Researcher: The target is a bacterial ribosomal protein S6 modification protein: MHLTAQKRLSQIGWYEWVSLPQLGLPAILAKIDTGAKTSALHAYRIETVEKKGATFVSFSLHPERHSIKSVDCEAELFDRRVVMDSGGHVEERYVIKTLLVLGEQTWPIEVTLTNRDTMSFRMLLGRTALRNRFIINPAKQCLMGKNKKKRQS

The starting design is an 85-residue minibinder: MEFISAQEFILYDEDDDDYYRYFVLKFRDDNGENIYFVIRFSESEPHRAILSIFTDDDDFDYFTITFDDEEKEELLRFLFRLLRR

Structure prediction before any mutation:
Amino acid sequence: MHLTAQKRLSQIGWYEWVSLPQLGLPAILAKIDTGAKTSALHAYRIETVEKKGATFVSFSLHPERHSIKSVDCEAELFDRRVVMDSGGHVEERYVIKTLLVLGEQTWPIEVTLTNRDTMSFRMLLGRTALRNRFIINPAKQCLMGKNKKKRQS
Amino acid sequence: MEFISAQEFILYDEDDDDYYRYFVLKFRDDNGENIYFVIRFSESEPHRAILSIFTDDDDFDYFTITFDDEEKEELLRFLFRLLRR
């Protein structure tokens, strides 16, 4: 068995298909947003639930912006974080930590949950998610492949 | 180092027309830092896998693993044993 280290940063476009497998989201289109520190996910019905000594966040989202199809998600609360949007509005958001799959890489990211319908994409990937992993080509898109689907068991 | 959990999931890659099987392993060192190993197998490249290693502090390594059939069988046997724990 032989291991070869991958030393070059892969190139990504200004938006990419990603997977959030622990949230049951095998394919979601994410905009690369280097102007944001923390990633964001557009969700609704965002509520906390207490389970056996831990706080969880329950929420729903539409993977496709103009579809009534929704996915219900739950994740352990990682943090509460005050953020300011591009319009100068300050709000407190719940933060979750979940696995992101992009290209050949899989790693945890911190994601704020927001119910503001001001995003062209359901997901934005911020600097902390992308740091030291990719080079961004703003003239390209979907360089890491198109969509992926979770296999039904 | 303490074993914490293992998960498995499968994703279909439409561009490659390929099924990827992922094993996600979580360990914890003596200082309480979590260390993760993610191994992706590919049906279209049966002797090659991708290993991602990372911690909560954004340290990471990324490797290609190559193996023969016997080595793959040993690795899968180990991974499935961890899933049953």
């Amino acid at each position: 068995m032989h291991l070869t280290a991958q030393k070059r940063l892969s190139q990504i476009g200004w938006y990419e298909w990603v997977s959030l497998p622990q949230l049951g989201l095998p394919a979601i289109l994410a905009k690369i947003d280097t102007g944001a520190k923390t990633s964001a996910l557009h969700a609704y019905r965002i509520e906390t639930v207490e389970k056996k000594g831990a706080t969880f966040v329950s929420f729903s989202l539409h993977p496709e912006r103009h579809s009534i199809k929704s996915v219900d998600c739950e994740a352990e609360l990682f943090d509460r974080r005050v953020v300011m949007d591009s319009g100068g509005h300050v709000e407190e958001r719940y933060v979750i930590k979940t696995l992101l799959v992009l290209g050949e890489q899989t790693w945890p990211i911190e994601v704020t949950l927001t119910n503001r319908d001001t995003m062209s994409f359901r997901m934005l990937l911020g600097r902390t998610a992308l740091r030291n992993r990719f080079i961004i080509n703003p003239a390209k898109q979907c360089l890491m492949g198109k969509n992926k689907k979770k296999r039904q068991s | 180092m303490e074993f914490i959990s293992a998960q498995e999931f499968i994703l279909y890659d439409e561009d490659d027309d390929d099924y990827y099987r992922y094993f996600v392993l979580k360990f914890r060192d003596d200082n309480g830092e979590n260390i993760y190993f993610v191994i992706r197998f590919s049906e279209s490249e049966p002797h090659r896998a991708i290993l991602s290693i990372f911690t909560d502090d954004d340290d990471f390594d990324y490797f290609t693993i190559t193996f023969d059939d016997e080595e793959k069988e040993e690795l899968l046997r180990f991974l499935f044993r961890l899933l049953r724990r």

Where do they meet?

Modeller: The binder's fifth strand pairs with the target backbone at His2, Thr4 and Gln6. The rest of its sheet covers target Pro21, Leu99, Val101 and the stretch from Glu104 to Pro108. All structures and outcomes here are computed, not measured.

Researcher: Binder Asp58, in the fifth strand, forms a salt bridge with target Arg131. What does Asp58Ser do?

Modeller: The modelled interaction gets weaker, and no reliable pose emerges. Losing a negative charge beside the target's arginines is a plausible cause.

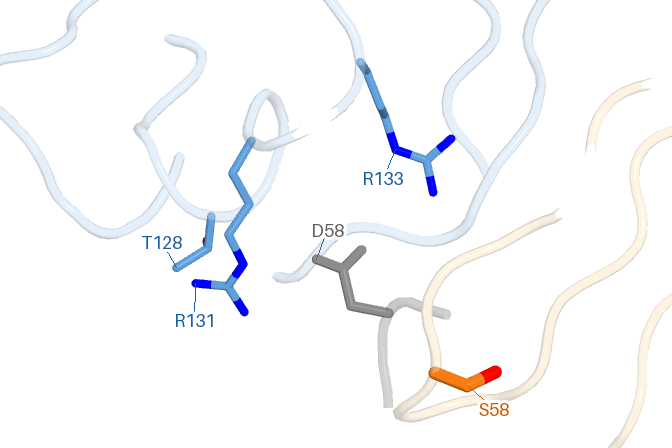
Asp58Ser near target Arg131 and Arg133, with the old side chain gray, the new one orange and target residues blue. Here and below, any dashes link polar atoms that lie close in one sampled model; the text follows the consensus of the predictions, so the two can differ.

Researcher: Binder Ser52, in the fourth strand, only grazes target Glu104, Gln105 and Thr106. What about Ser52Asn?

Modeller: Predicted affinity increases greatly, making this the current lead. Asparagine hydrogen-bonds to the backbone of Glu104 and Thr106 and rests against Gln105 and Thr106. Its amide apparently reaches groups that serine is too short to engage.

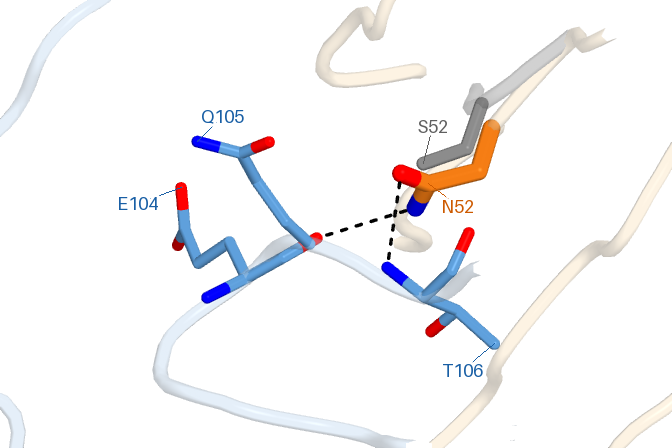
Ser52Asn with target Glu104, Gln105 and Thr106.

Researcher: Next is Asp15Glu/Tyr62Ile. The binder's loop aspartate pairs with target Lys146. The fifth-strand tyrosine makes backbone bonds with target Gln6, hydrogen-bonds to the Lys7 backbone, and contacts both residues plus Glu104 and Gln105.

Modeller: The pair is expected to enhance affinity and is carried forward. The pose shifts: Glu15 touches Lys146 without the salt bridge, while Ile62 keeps the backbone pairing and contacts Gln6 and Gln105. Isoleucine favors strands, which may help, but this variant cannot separate the replacements.

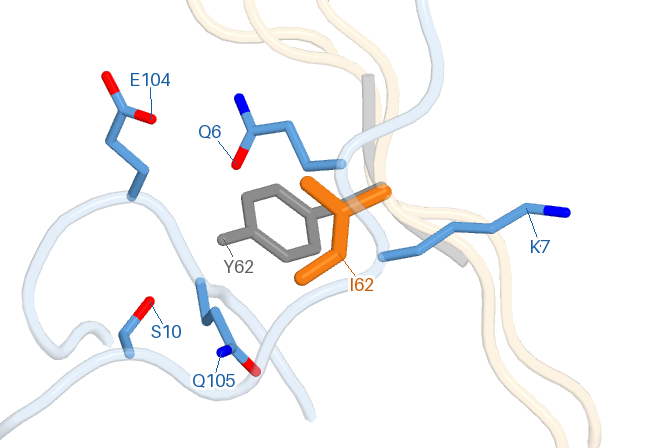
Tyr62Ile with target Gln6, Lys7, Glu104 and Gln105.

Researcher: And Leu75Ala, where the binder's helix just brushes target Met1?

Modeller: It is predicted to be deleterious. Alanine makes no lasting target contact, and binder Tyr22 loses target Val101. The leucine may support the binder's own fold.

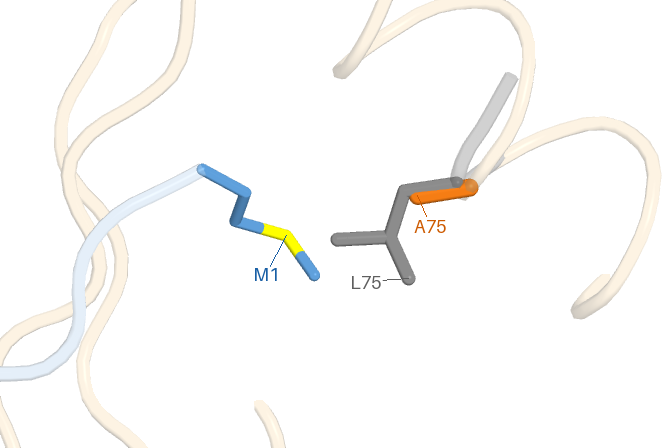
Leu75Ala near target Met1.

Researcher: Binder Leu11, in the first strand, lies against target Ser19, Pro26 and Val101. How does Leu11Pro fare?

Modeller: Predicted affinity decreases. Proline only skims Pro26, and binder Val24 loses target Leu99. Proline probably covers less hydrophobic surface and, lacking a backbone NH, disturbs the strand.

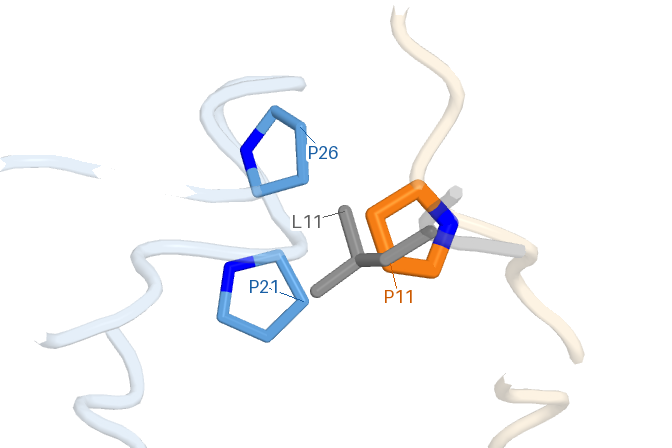
Leu11Pro near target Pro21 and Pro26, with the old binder laid onto the new pose.

Researcher: What about Phe60Gln? This fifth-strand binder ring rests on target Asn132 and Arg133.

Modeller: It is predicted to destabilize the complex severely. Glutamine makes only glancing contacts, and the salt bridge from binder Asp58 to target Arg131 disappears. A flexible amide seems a poor substitute for a broad ring against arginine.

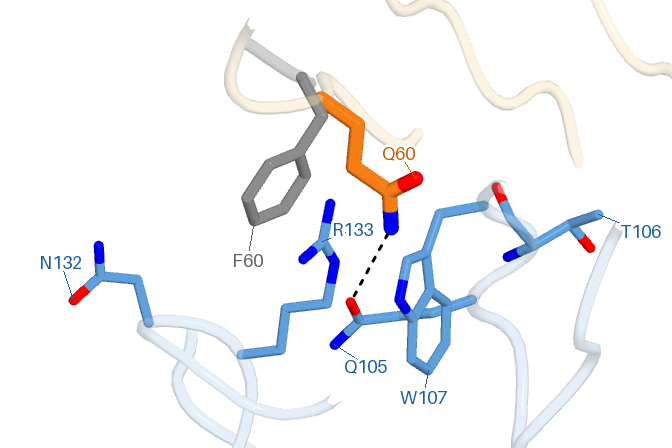
Phe60Gln with target Trp107, Asn132 and Arg133.

Researcher: Ile10Tyr/Tyr19Trp changes first- and second-strand binder residues that have no persistent target contact in the current lead.

Modeller: The modelled interaction gets weaker. Both new rings reach target Arg151, and the tryptophan also meets Lys150, so the added contacts do not explain the result.

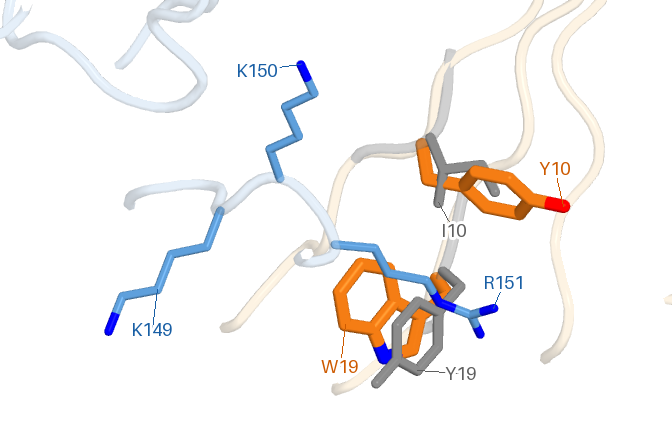
Ile10Tyr/Tyr19Trp with target Lys150 and Arg151.

Researcher: Then Asn52Arg/Phe54Met? Binder Asn52 bonds to the backbone of target Glu104 and Thr106, and Phe54, on the same strand, covers target Trp107 and Pro108.

Modeller: Predicted affinity decreases sharply, with no dependable pose. Arginine may be too long for the asparagine's place, and methionine lacks a flat face for Trp107. Either or both could be responsible.

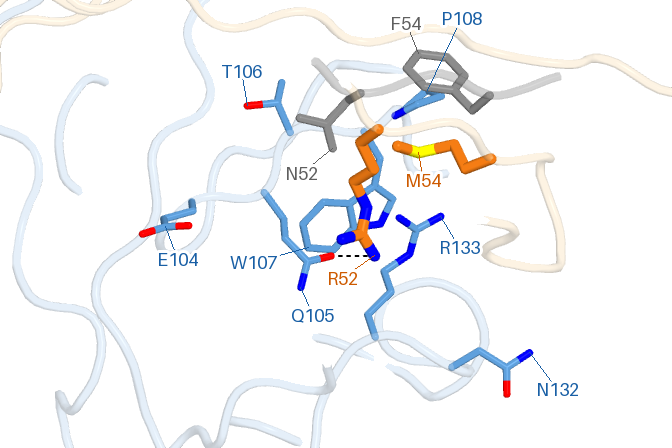
Asn52Arg/Phe54Met beside target Glu104 through Pro108.

Researcher: In Tyr19Asp/Phe60Gln, the binder loses a tyrosine with no stable target contact and the ring against target Asn132 and Arg133.

Modeller: This is predicted to be strongly deleterious. Asp19 finds no steady partner, while Gln60 hydrogen-bonds to Arg133. Phe60Gln alone has a similar outcome, so the missing ring is probably explanation enough.

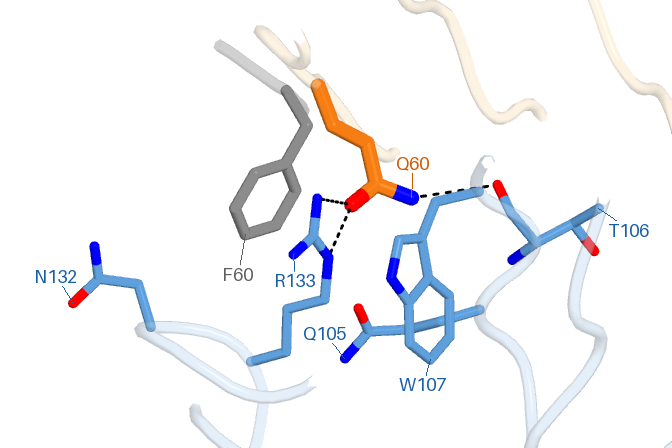
Phe60Gln with target Asn132 and Arg133.

Researcher: What if Asn52Tyr replaces the binder amide that bonds to target Glu104 and Thr106?

Modeller: The modelled interaction gets much weaker, and the pose becomes uncertain. Tyrosine is likely too bulky so near the target backbone, and cannot reproduce the amide's bonds.

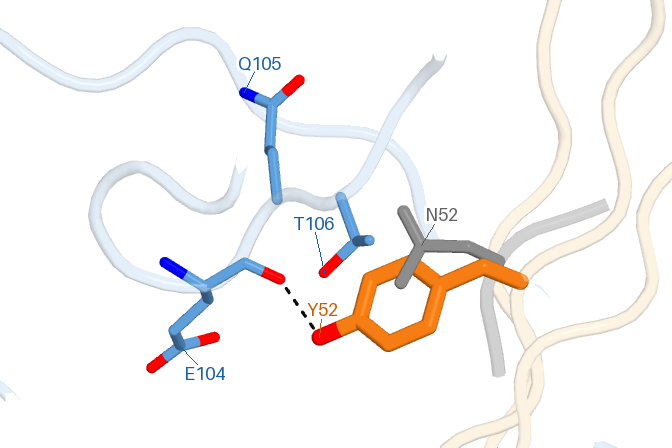
Asn52Tyr with target Glu104, Gln105 and Thr106.

Researcher: Glu15Asp restores the binder's original loop residue, where glutamate leans on target Lys146.

Modeller: The change is predicted to be neutral, and the current lead keeps glutamate. Aspartate only brushes target Asn147. This suggests that Tyr62Ile supplies the gain from Asp15Glu/Tyr62Ile.

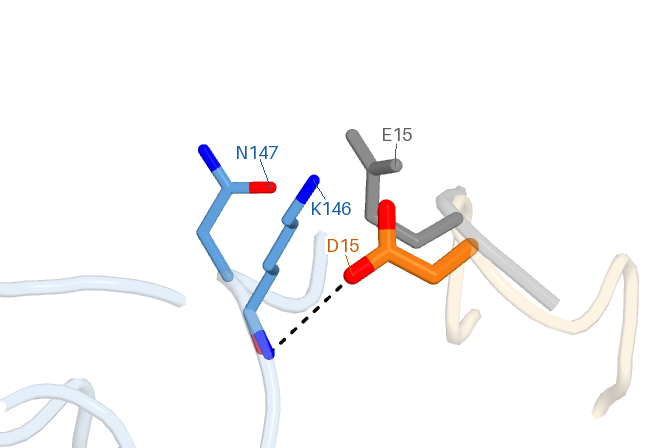
Glu15Asp near target Lys146 and Asn147.

Researcher: Binder Tyr22, in the second strand, sits on target Val101. What does Tyr22Gln do?

Modeller: It is expected to reduce affinity substantially. Glutamine hydrogen-bonds to target Thr106 instead, which apparently cannot compensate for taking an aromatic ring off hydrophobic Val101.

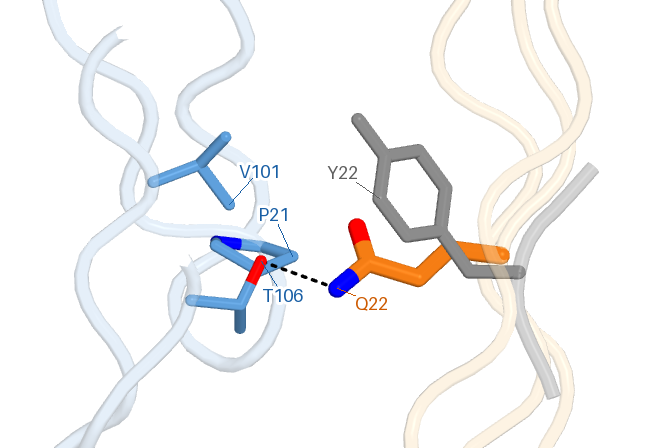
Tyr22Gln with target Pro21, Val101 and Thr106.

Researcher: And Val38Tyr, where the binder's third strand meets target Thr106?

Modeller: Predicted affinity decreases steeply. Tyrosine touches target Leu99 as well as Thr106, while binder Arg40 loses its salt bridge to target Glu104. The ring may crowd a space suited to valine.

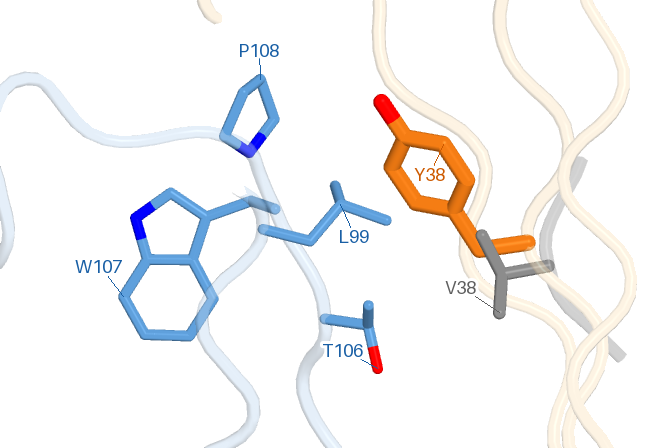
Val38Tyr with target Leu99 and Thr106.

Researcher: Binder Phe9, in the first strand, contacts target Pro21. How about Phe9Tyr?

Modeller: It is predicted to be beneficial and joins the current lead. Tyrosine keeps Pro21 and adds target Gln22, whose polar side chain may suit the hydroxyl. Binder Leu11 gains target Pro21 and Gly24, and the Arg40 salt bridge goes. Those shifts also accompany Val38Tyr, so they alone cannot explain either outcome.

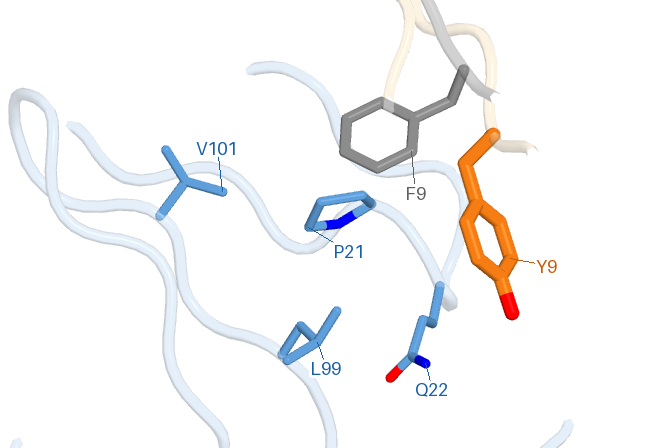
Phe9Tyr with target Pro21 and Gln22.

Researcher: Binder Ile62 pairs with the target Gln6 backbone and touches Gln6 and Gln105. What happens with Ile62Leu?

Modeller: The modelled interaction gets weaker. Leucine preserves the pairing but loses Gln105, and binder Phe54 loses target Leu99. Branching farther from the backbone may suit this strand less well.

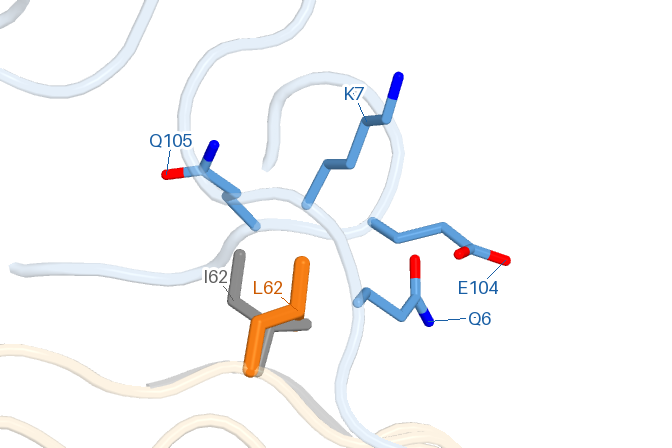
Ile62Leu with target Gln6 and Gln105.

Researcher: Consider Tyr22Phe/Arg84Ala. The binder tyrosine now covers target Pro21 and Val101, while the helix arginine has no regular target contact.

Modeller: Predicted affinity is essentially unchanged, so neither is kept. Phenylalanine holds both contacts and alanine stays clear of the target, suggesting that the hydroxyl at 22 is dispensable.

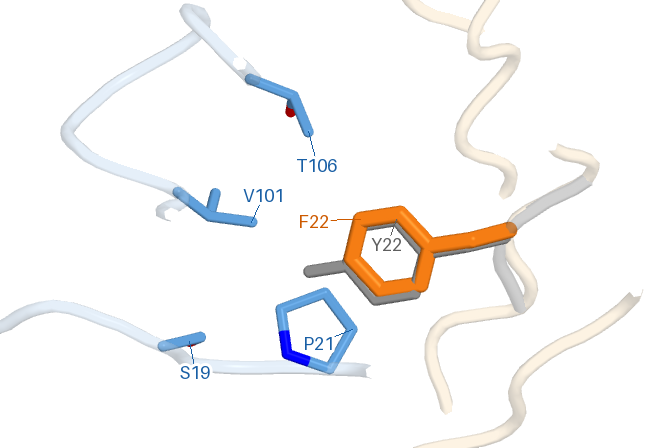
Tyr22Phe with target Pro21 and Val101.

Researcher: Tyr22Asn/Ile62Gly replaces the binder ring over target Pro21 and Val101, along with the isoleucine against target Gln6 and Gln105.

Modeller: Together they are predicted to destabilize the complex greatly, leaving no trustworthy pose. Asparagine offers little hydrophobic cover and glycine may loosen the paired strand, but their shares are unknown.

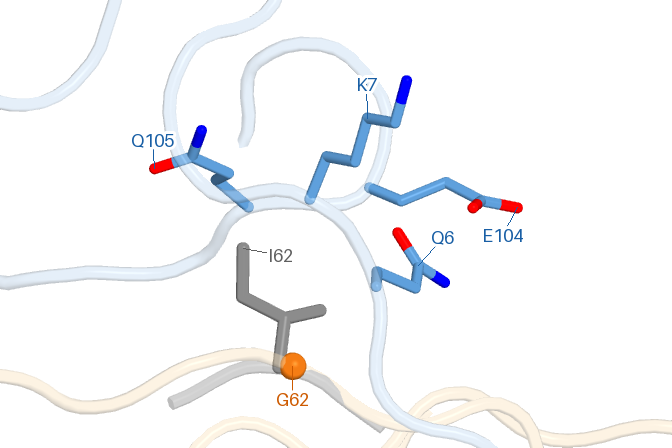
Ile62Gly near target Gln6 and Gln105, with the variant laid onto the earlier design's pose.

Researcher: What about Tyr22Phe/Ile62Val, starting from those same contacts?

Modeller: This is predicted to be neutral, and the current lead stands. Phe22 retains Pro21 and Val101. Val62 keeps Gln6 but loses Gln105, and binder Phe54 loses target Leu99, just as with Ile62Leu. Those losses therefore seem less important than the beta-branched shape that valine shares with isoleucine.

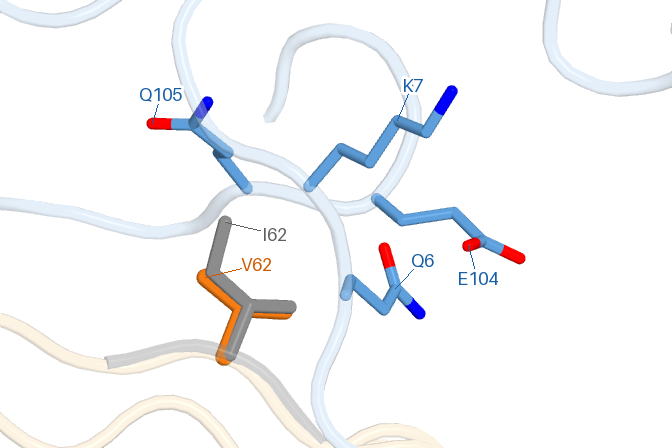
Ile62Val with target Gln6 and Gln105.

Researcher: And Tyr22Arg, in place of the binder ring on target Pro21 and Val101?

Modeller: It is expected to reduce affinity drastically, and no convincing pose is found. A flexible, charged side chain probably matches this hydrophobic patch poorly.

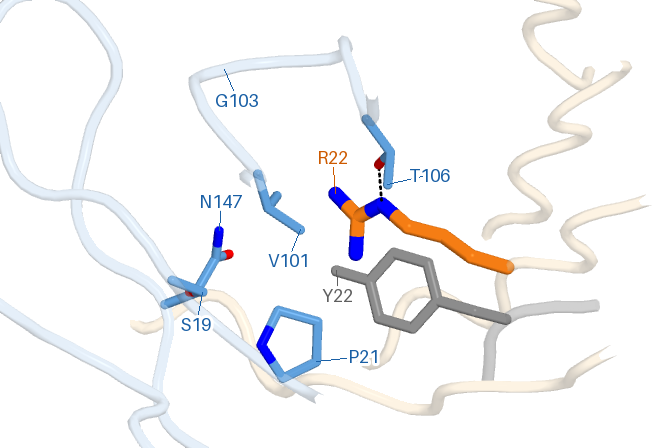
Tyr22Arg with target Pro21, Val101 and Thr106.

Researcher: Which design comes out best overall?

Modeller: The one carrying Phe9Tyr/Asp15Glu/Ser52Asn/Tyr62Ile, with a confidently modelled interface and much higher predicted affinity than the start: MEFISAQEYILYDEEDDDYYRYFVLKFRDDNGENIYFVIRFSESEPHRAILNIFTDDDDFDIFTITFDDEEKEELLRFLFRLLRR

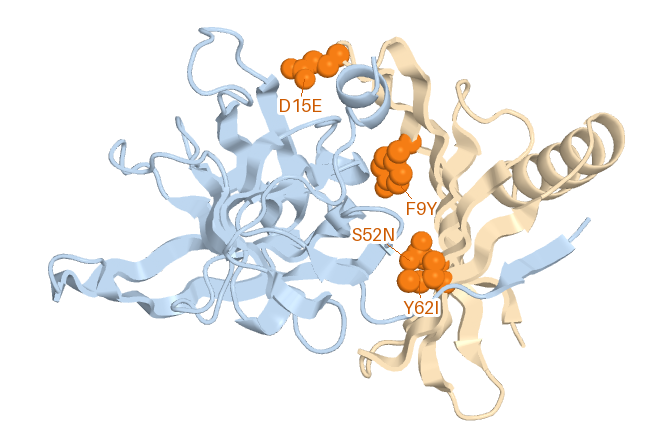
The final complex, with the target pale blue, the binder pale orange and side chains that differ from the start as orange spheres.

Researcher: What does this target want from a binder?

Modeller: The predictions favor a strand paired with target His2, Thr4 and Gln6, carrying a beta-branched residue at binder position 62. They favor asparagine at 52 for the backbone of target Glu104 and Thr106, with compact valine at 38 nearby.

They also favor binder rings: tyrosine at 9 against target Pro21 and Gln22, tyrosine or phenylalanine at 22 over Pro21 and Val101, and phenylalanine at 60 against Asn132 and Arg133. Binder Leu11, Asp58 and Leu75 appear worth retaining, as does Phe54 on target Trp107, though it is never changed alone. Position 15 accepts either acid.

They disfavor bulk at 38 or 52, proline at 11, and trading the rings at 22 or 60 for polar side chains, even when that brings a new hydrogen bond.